The target is a TF-B3 domain-containing protein from Arachis, and the sequence used here may be just one domain of it.

Target sequence: MPPLADCRFFRFIIPNMENQIRLPVPFSNVVRDNMSNPVEVITTNGQSWSISWVVEEEHPHQIVFTGGWRAFYEHYHLRIGDSMLLSYHQPKFFYVAIHDTRYCEINYGRNLRNGSLPAIPAHGNYTVQFFAIIPMNDPDKLMLPLRFSREYAGPYHDH

The site consists of two exposed strand edges and the loops and helices beside them. A 63-residue minibinder meets it with three strands and a helix.

Starting binder: LGPDYYIASFSYTKNVDTGEAIAKARLFAFDPENNSYMEVPEDEAKAILETSIRIVLEVFARR

Structure prediction before any mutation:
């Protein structure tokens, strides 16, 4: 349990995920006997969602988010090519970062898909959350979101 | 995306008053059985992420 409490996984939105989403088999195997139902899914800005789940009857008996998932999906206007980083905190919490199709975390307010980097504040800290792609055959290459920098040309950066 | 790629999740934080910046990263490898990316353990991920963290810090220093 605690070793798989490093329980972070990344899921892309693919067809047929509007009403449910399956959690990875290795994760499901460890947590399904101890995970609360419903769970609380919390986006980066602190919005909270109650999502119920079932265990599929067929092998490999994955956990499937069901009740409440469609409302979450619709609220954030999830679409094919979006992605989520899920961080499980036992026994009932998932922290979720949602990324748009251009790999940047969405704006959880009214302008969900702004497309612009956050403005730099006059004071204090600011944080940018995103993901990037690393080819396994060339791990020194980093494929950054287009909105950050096309001018950064590491040895193998994709233009 | 597919099995030939890692996904690197970044959090870049900068204090505009001091100029201090931190980039943190986690690495994910594709699990074809689950059509999802599972986190690579930190000690294995560190070597893979080292160059990428430096690139992110450099890119955001230009901003």
């Amino acid at each position: 349990m605690p070793p798989l409490a490093d329980c972070r996984f990344f899921r892309f939105i693919i067809p047929n995920m509007e009403n449910q989403i399956r959690l990875p088999v290795p994760f499901s195997n460890v947590v399904r006997d101890n995970m609360s139902n419903p769970v609380e899914v919390i986006t980066t800005n602190g919005q909270s969602w109650s999502i119920s789940w079932v265990v599929e009857e067929e092998h490999p008996h994955q956990i499937v988010f069901t009740g409440g998932w469609r409302a979450f999906y619709e609220h954030y206007h999830l679409r094919i090519g979006d992605s989520m980083l899920l961080s499980y905190h036992q026994p009932k919490f998932f922290y979720v970062a949602i990324h748009d199709t251009r790999y940047c975390e969405i704006n959880y307010g009214r302008n969900l898909r702004n497309g612009s980097l956050p403005a730099i504040p006059a004071h204090g800290n600011y944080t940018v959350q995103f993901f990037a792609i690393i080819p396994m055959n060339d791990p020194d290459k980093l494929m950054l979101p287009l909105r950050f920098s096309r001018e950064y040309a590491g040895p193998y950066h994709d233009h | 995306l597919g099995p030939d790629y890692y996904i690197a999740s970044f959090s870049y934080t900068k204090n505009v008053d001091t100029g201090e910046a931190i980039a943190k990263a986690r690495l994910f490898a594709f699990d074809p059985e689950n059509n999802s990316y599972m986190e690579v353990p930190e000690d294995e991920a560190k070597a893979i992420l080292e160059t990428s963290i430096r690139i992110v810090l450099e890119v955001f220093a230009r901003r």

The binder's first strand pairs with the target strand running from Y126 to I134, its third strand pairs with target R8 and F10, and its helix lies over target F130, L142 and F148. All structures and outcomes here are computed predictions, and none has been measured.

Step 1. We need a binder at least as good as the starting design. Does N15Y clear that bar?

Result: Yes, it is predicted to roughly match it. Binder N15 hydrogen-bonds to target N125, whereas tyrosine simply rests against that residue. The trade appears even, and the starting design remains the current lead.

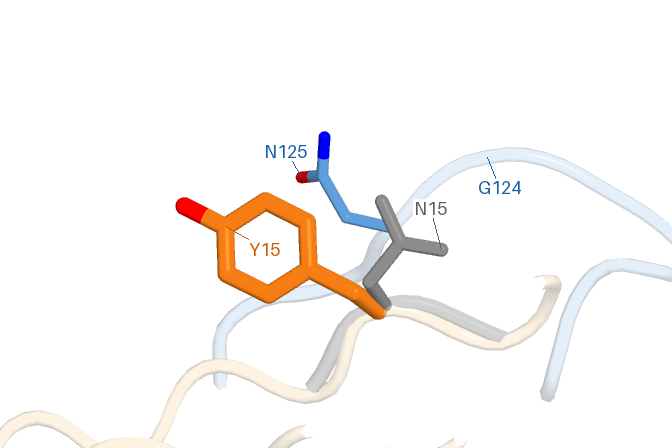
N15Y beside target G124 and N125, with the old side chain in gray, the new one in orange and target residues in blue. These views use one predicted model apiece and draw its polar contacts as dashes; the text counts only contacts that most of the models share.

Step 2. Briefly, what does V56W do to binding?

Result: It impairs predicted binding. Either side chain reaches from the binder's helix to target F130, but with tryptophan present, binder F10 loses its contact with target L142. The large ring may crowd its neighbors without reaching a new partner.

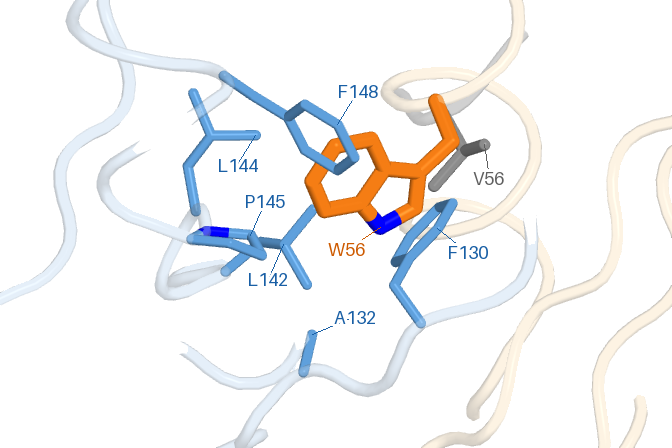
V56W among target F130, L142, L144 and F148.

Step 3. What is F28W+V59M likely to do to binding?

Result: Diminish it, the prediction says. Tryptophan keeps the partners of binder F28, namely target R8, F9, F10 and L85. Methionine gives up valine's contacts with target S149 and Y152 and only grazes F130, while binder E39 loses its backbone hydrogen bond to target R8. Either substitution could be responsible.

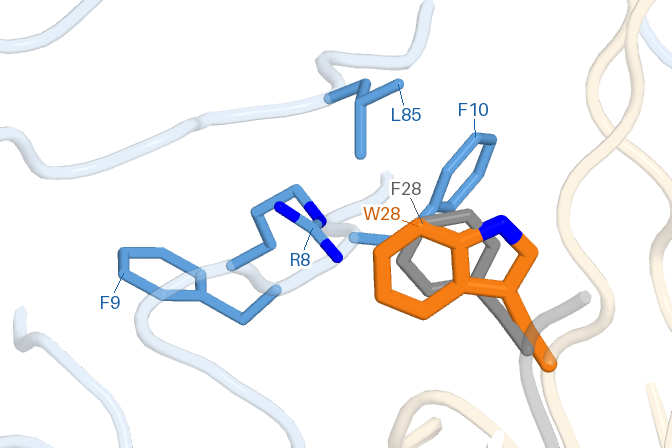
F28W against target R8, F9, F10 and L85.

Step 4. If we make Y6W+F10M, does binding suffer?

Result: No, predicted binding improves, and this variant becomes the current lead. Binder W6 contacts target I134 and M136 just as tyrosine does. Binder M10 keeps the backbone hydrogen bond and side-chain contact with target F130 but lets go of A132 and L142. Elsewhere, binder S36 gains a hydrogen bond to target R11 and binder T51 loses one to target D140. These mixed changes do not readily explain the gain.

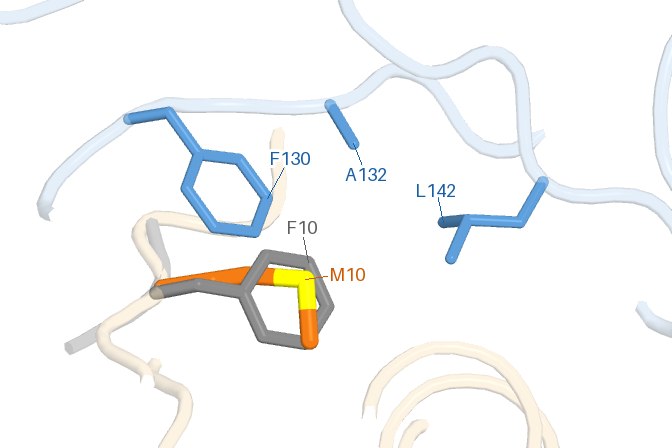
F10M near target F130, A132 and L142.

Step 5. The bar is now the design carrying W6 and M10. Does adding F28A+F60D clear it?

Result: No, it is predicted to fall far short. Alanine is too small to reach the target patch of R8, F9, F10 and L85. Aspartate at binder position 60 abandons target V128, F130 and F148 and brings a charge near that nonpolar surface. Both changes are plausibly costly, though their shares cannot be separated.

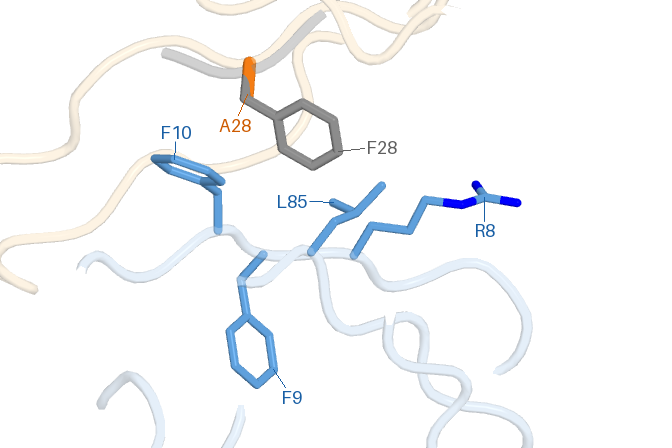
F28A facing target R8, F9, F10 and L85.

Step 6. In short, how does N15Q affect binding?

Result: It has essentially no predicted effect. Glutamine lies against target G124 and N125 without asparagine's hydrogen bond, and binder T51 regains its bond to target D140. Together with N15Y, this suggests that the side-chain hydrogen bond at position 15 is dispensable. The current lead stands.

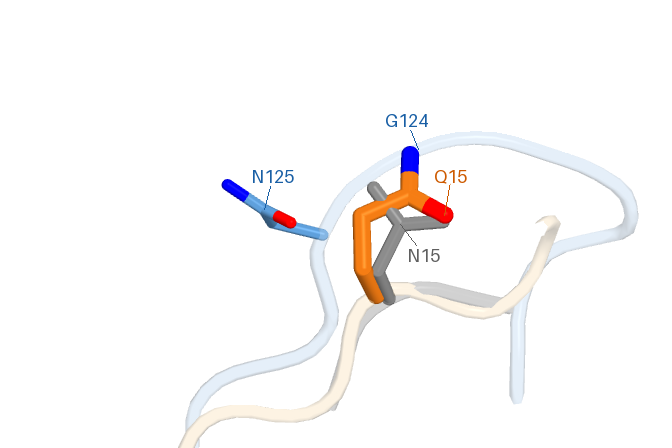
N15Q next to target G124 and N125.

Step 7. What is F60G likely to do to binding?

Result: It is predicted to enhance it, so G60 joins the current lead. Phenylalanine covers target V128, F130 and F148, while glycine only brushes F148 and Y152. With the ring gone, however, binder Y12 reaches target V128 and F148, and binder I48 meets target I134, although some other helix contacts lapse. Removing bulk may let the binder settle more comfortably. Losing this ring is therefore unlikely to explain step 5 by itself.

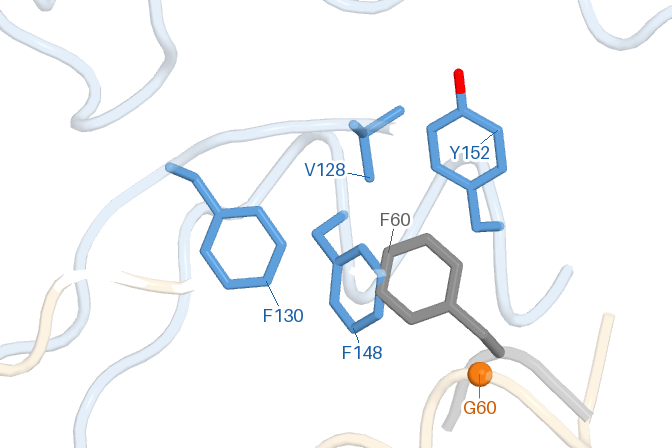
F60G with target V128, F130, F148 and Y152.

Step 8. Would binding suffer with T13K+M38I?

Result: Yes, in the model it would. Lysine stays against target N125 but loses threonine's hydrogen bond to target T127. Isoleucine, branched and shorter than methionine, keeps target P24 but no longer reaches F9. Each substitution removes an interaction, and contacts gained elsewhere apparently do not compensate.

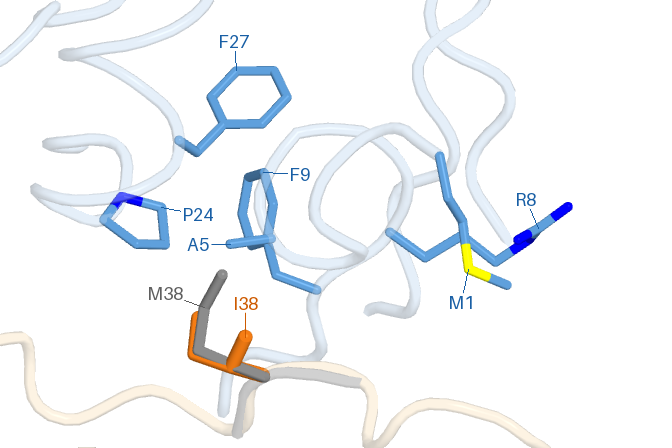
M38I near target R8, F9, P24 and F27.

Step 9. Is S9R at least as good as the current lead?

Result: No, its predicted binding falls short. Binder S9 hardly engages the target. Arginine touches target F10 and L85, hydrogen-bonds to H99, Q129 and the F130 backbone, and forms a salt bridge with E105, while binder Y37 loses contact with target F10. The new contacts alone would suggest a gain. Perhaps confining a long, charged side chain and stripping away its water costs more than they return.

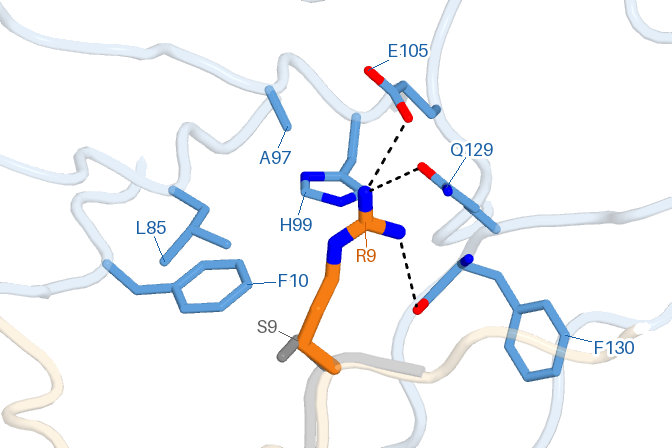
S9R among target F10, L85, H99, E105 and Q129.

Step 10. Briefly, what does N34D+S36V do to binding?

Result: It improves predicted binding, and both substitutions enter the current lead. Aspartate retains asparagine's contacts with target P24 and V25, including the hydrogen bond to the V25 backbone. It also bonds to target Q62 and, through its own backbone, to R11. Valine exchanges serine's hydrogen bond to target R11 for nonpolar contact with F9 and P24, while still touching R11. Both seem suited to their surroundings, and neither can claim the credit alone.

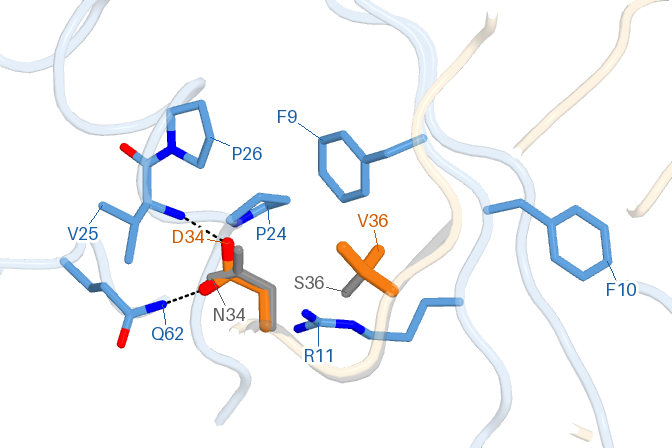
N34D+S36V with target F9, R11, P24, V25 and Q62.

Step 11. What should we expect L1R+A8L to do to binding?

Result: Diminish it greatly, by prediction. Binder L1 lies against target F12 and I133, a hydrophobic patch where arginine finds no stable hold. Leucine at position 8 keeps alanine's backbone bond to target A132 and its contact with I134, but binder I48 loses touch with I134. The cause may be the uncovered patch, crowding, or both.

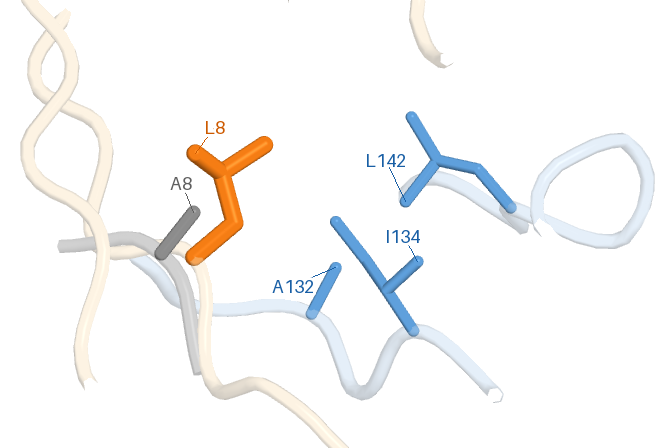
A8L beside target A132, I134 and L142.

Step 12. If we make K14V+E39R, does binding suffer?

Result: Yes, predicted binding suffers badly. Valine preserves lysine's backbone pairing and contact with target Y126, though binder V16 slips off target P121. At binder position 39 the backbone bond survives, but glutamate's salt bridge with target R8 gives way to two positive charges side by side. Repulsion is a natural explanation, although E39R is not tested alone.

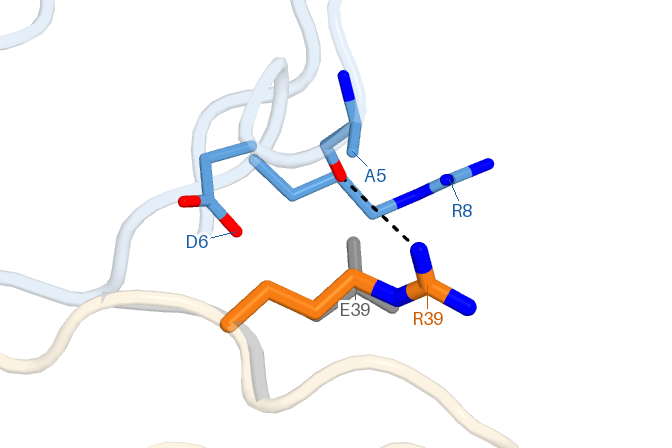
E39R near target A5, D6 and R8.

Step 13. Does F28W+M38S clear the bar set by the current lead?

Result: No, it is predicted to miss by a wide margin. Tryptophan again keeps phenylalanine's partners, but serine loses methionine's hold on target F9 and P24. Nearby, binder V36 parts from target F9, and binder D34 loses its bonds to target R11 and Q62. M38 may support this whole corner, though W28 could share the blame.

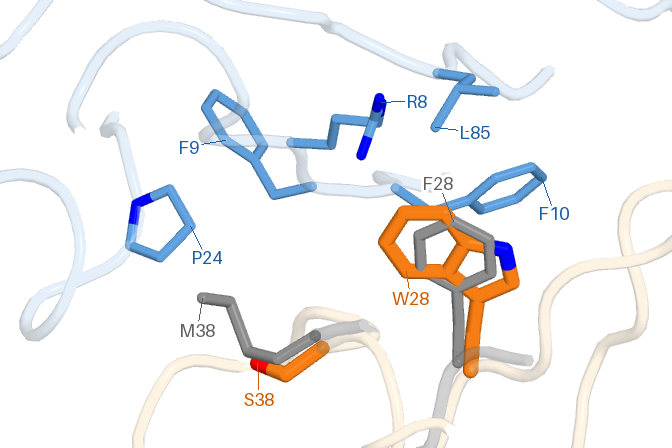
F28W+M38S with target R8, F9, F10, P24 and L85.

Step 14. In short, how does W6Y affect binding?

Result: It has no appreciable predicted effect, and the current lead keeps W6. Both rings lie against target I134 and M136, with the same backbone bond to I134. Because this reverses half of step 4, it points to F10M as the likelier source of that gain, although the surrounding design has since changed.

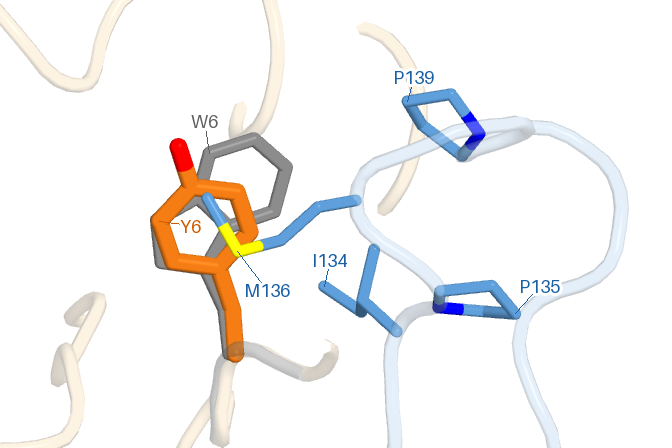
W6Y alongside target I134, P135, M136 and P139.

Step 15. What is D34V likely to do to binding?

Result: It is predicted to diminish it sharply. Valine still touches target P24 and V25, but the hydrogen bonds to target R11, Q62 and the V25 backbone all disappear. As the only substitution here, it suggests that this binder loop position depends on polar bonding, which nonpolar contact cannot replace.

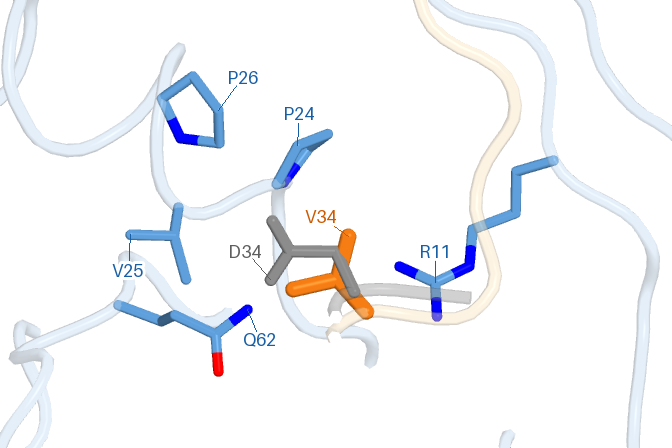
D34V among target R11, P24, V25 and Q62.

Step 16. Would binding suffer with T13H?

Result: No, it is expected to hold steady. Histidine keeps threonine's hydrogen bond to target T127 and its contact with N125, and adds a bond to N125. Unlike lysine in step 8, it seems able to do threonine's job, but the extra bond brings no clear benefit, so T13 stays.

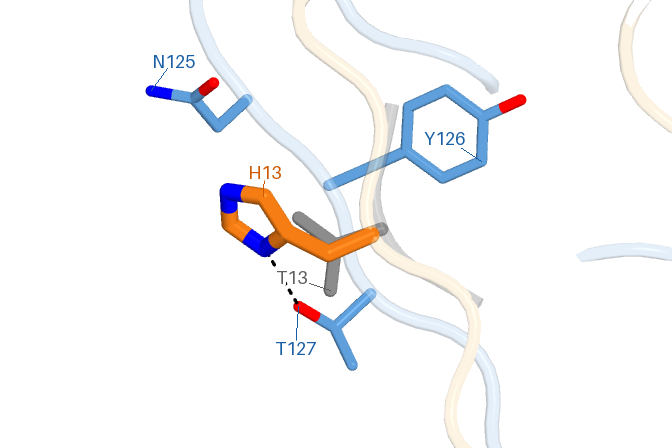
T13H beside target N125, Y126 and T127.

Step 17. Is V16T+T51R at least as good as the current lead?

Result: Yes, it about matches it in predicted binding, without replacing it. Threonine keeps valine's contacts with target P121 and Y126 and adds hydrogen bonds to the backbone of A122, H123 and G124. Binder T51 only skims target D140, whereas arginine forms a salt bridge with it and touches P139. These polar gains may do little more than replace interactions with water.

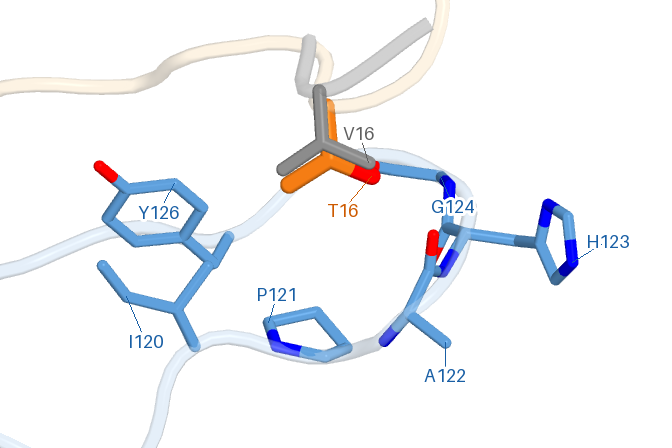
V16T with target P121, A122, H123, G124 and Y126.

Step 18. Briefly, what does I7F do to binding?

Result: It severely impairs predicted binding. Both side chains sit among target F10, F12, F131 and I133. With phenylalanine, though, binder Y5 loses target I134, and binder D34 loses its bonds to target R11 and Q62. The ring is probably too bulky for this spot between the two target strands and shifts the binder.

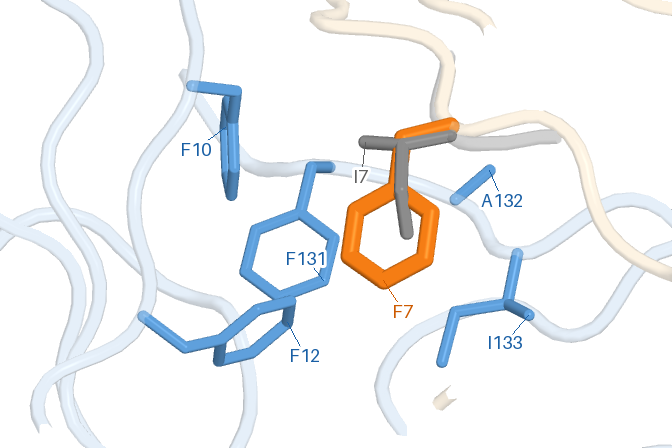
I7F among target F10, F12, F131 and I133.

Step 19. What is Y5W likely to do to binding?

Result: Likely nothing, according to the prediction, so Y5 stays. Tyrosine touches target I133, I134, P135 and M143, while tryptophan keeps only I133. The other contacts apparently contribute little.

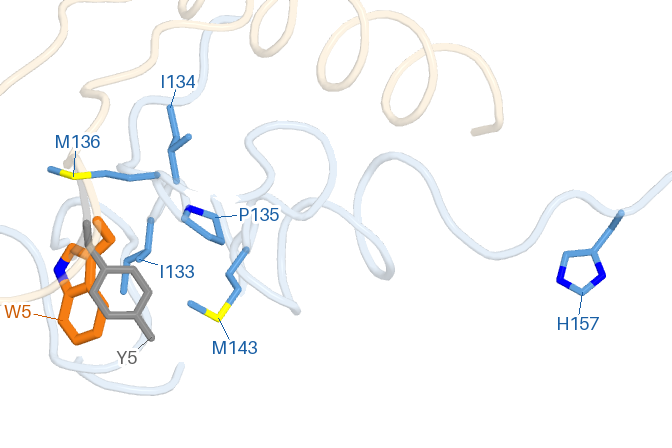
Y5W near target I133, I134, P135 and M143.

The best design overall is the one from step 10, carrying Y6W+F10M+N34D+S36V+F60G. It is predicted to bind far better than the start, and its interface is modelled with confidence.

Final binder: LGPDYWIASMSYTKNVDTGEAIAKARLFAFDPEDNVYMEVPEDEAKAILETSIRIVLEVGARR

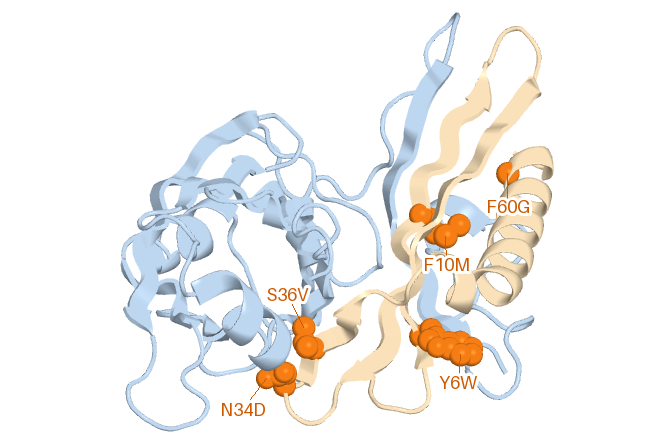
The whole final complex, with the target in pale blue, the binder in pale orange and the side chains that differ from the start as orange spheres.

So what does this target want from a binder? The predictions favor backbone pairing along both strand edges, supported by nonpolar side chains of fitting size. That means isoleucine at binder position 7, against target F10, F12, F131 and I133, and probably methionine at 10, against target F130. Glycine at 60 seems to leave room for binder Y12 to reach target V128 and F148. Paired substitutions also support keeping binder L1, F28, V36 and M38 on their hydrophobic patches and a small residue at 8.

Among polar positions, the predictions favor a hydrogen-bonding residue such as aspartate at binder 34, near target V25 and Q62, and probably an acid at 39, opposite target R8. Binder positions 5 and 6 accept tyrosine or tryptophan, 13 accepts threonine or histidine, and 15, 16 and 51 tolerate the substitutions tried.

They disfavor large rings at binder positions 7 and 56, arginine at 9 and valine at 34. Less certainly, they also disfavor positive charge at 1 or 39, alanine or tryptophan at 28, and a shorter side chain at 38. On this surface, predicted binding appears to depend more on how well a side chain fits than on how many neighbors it touches.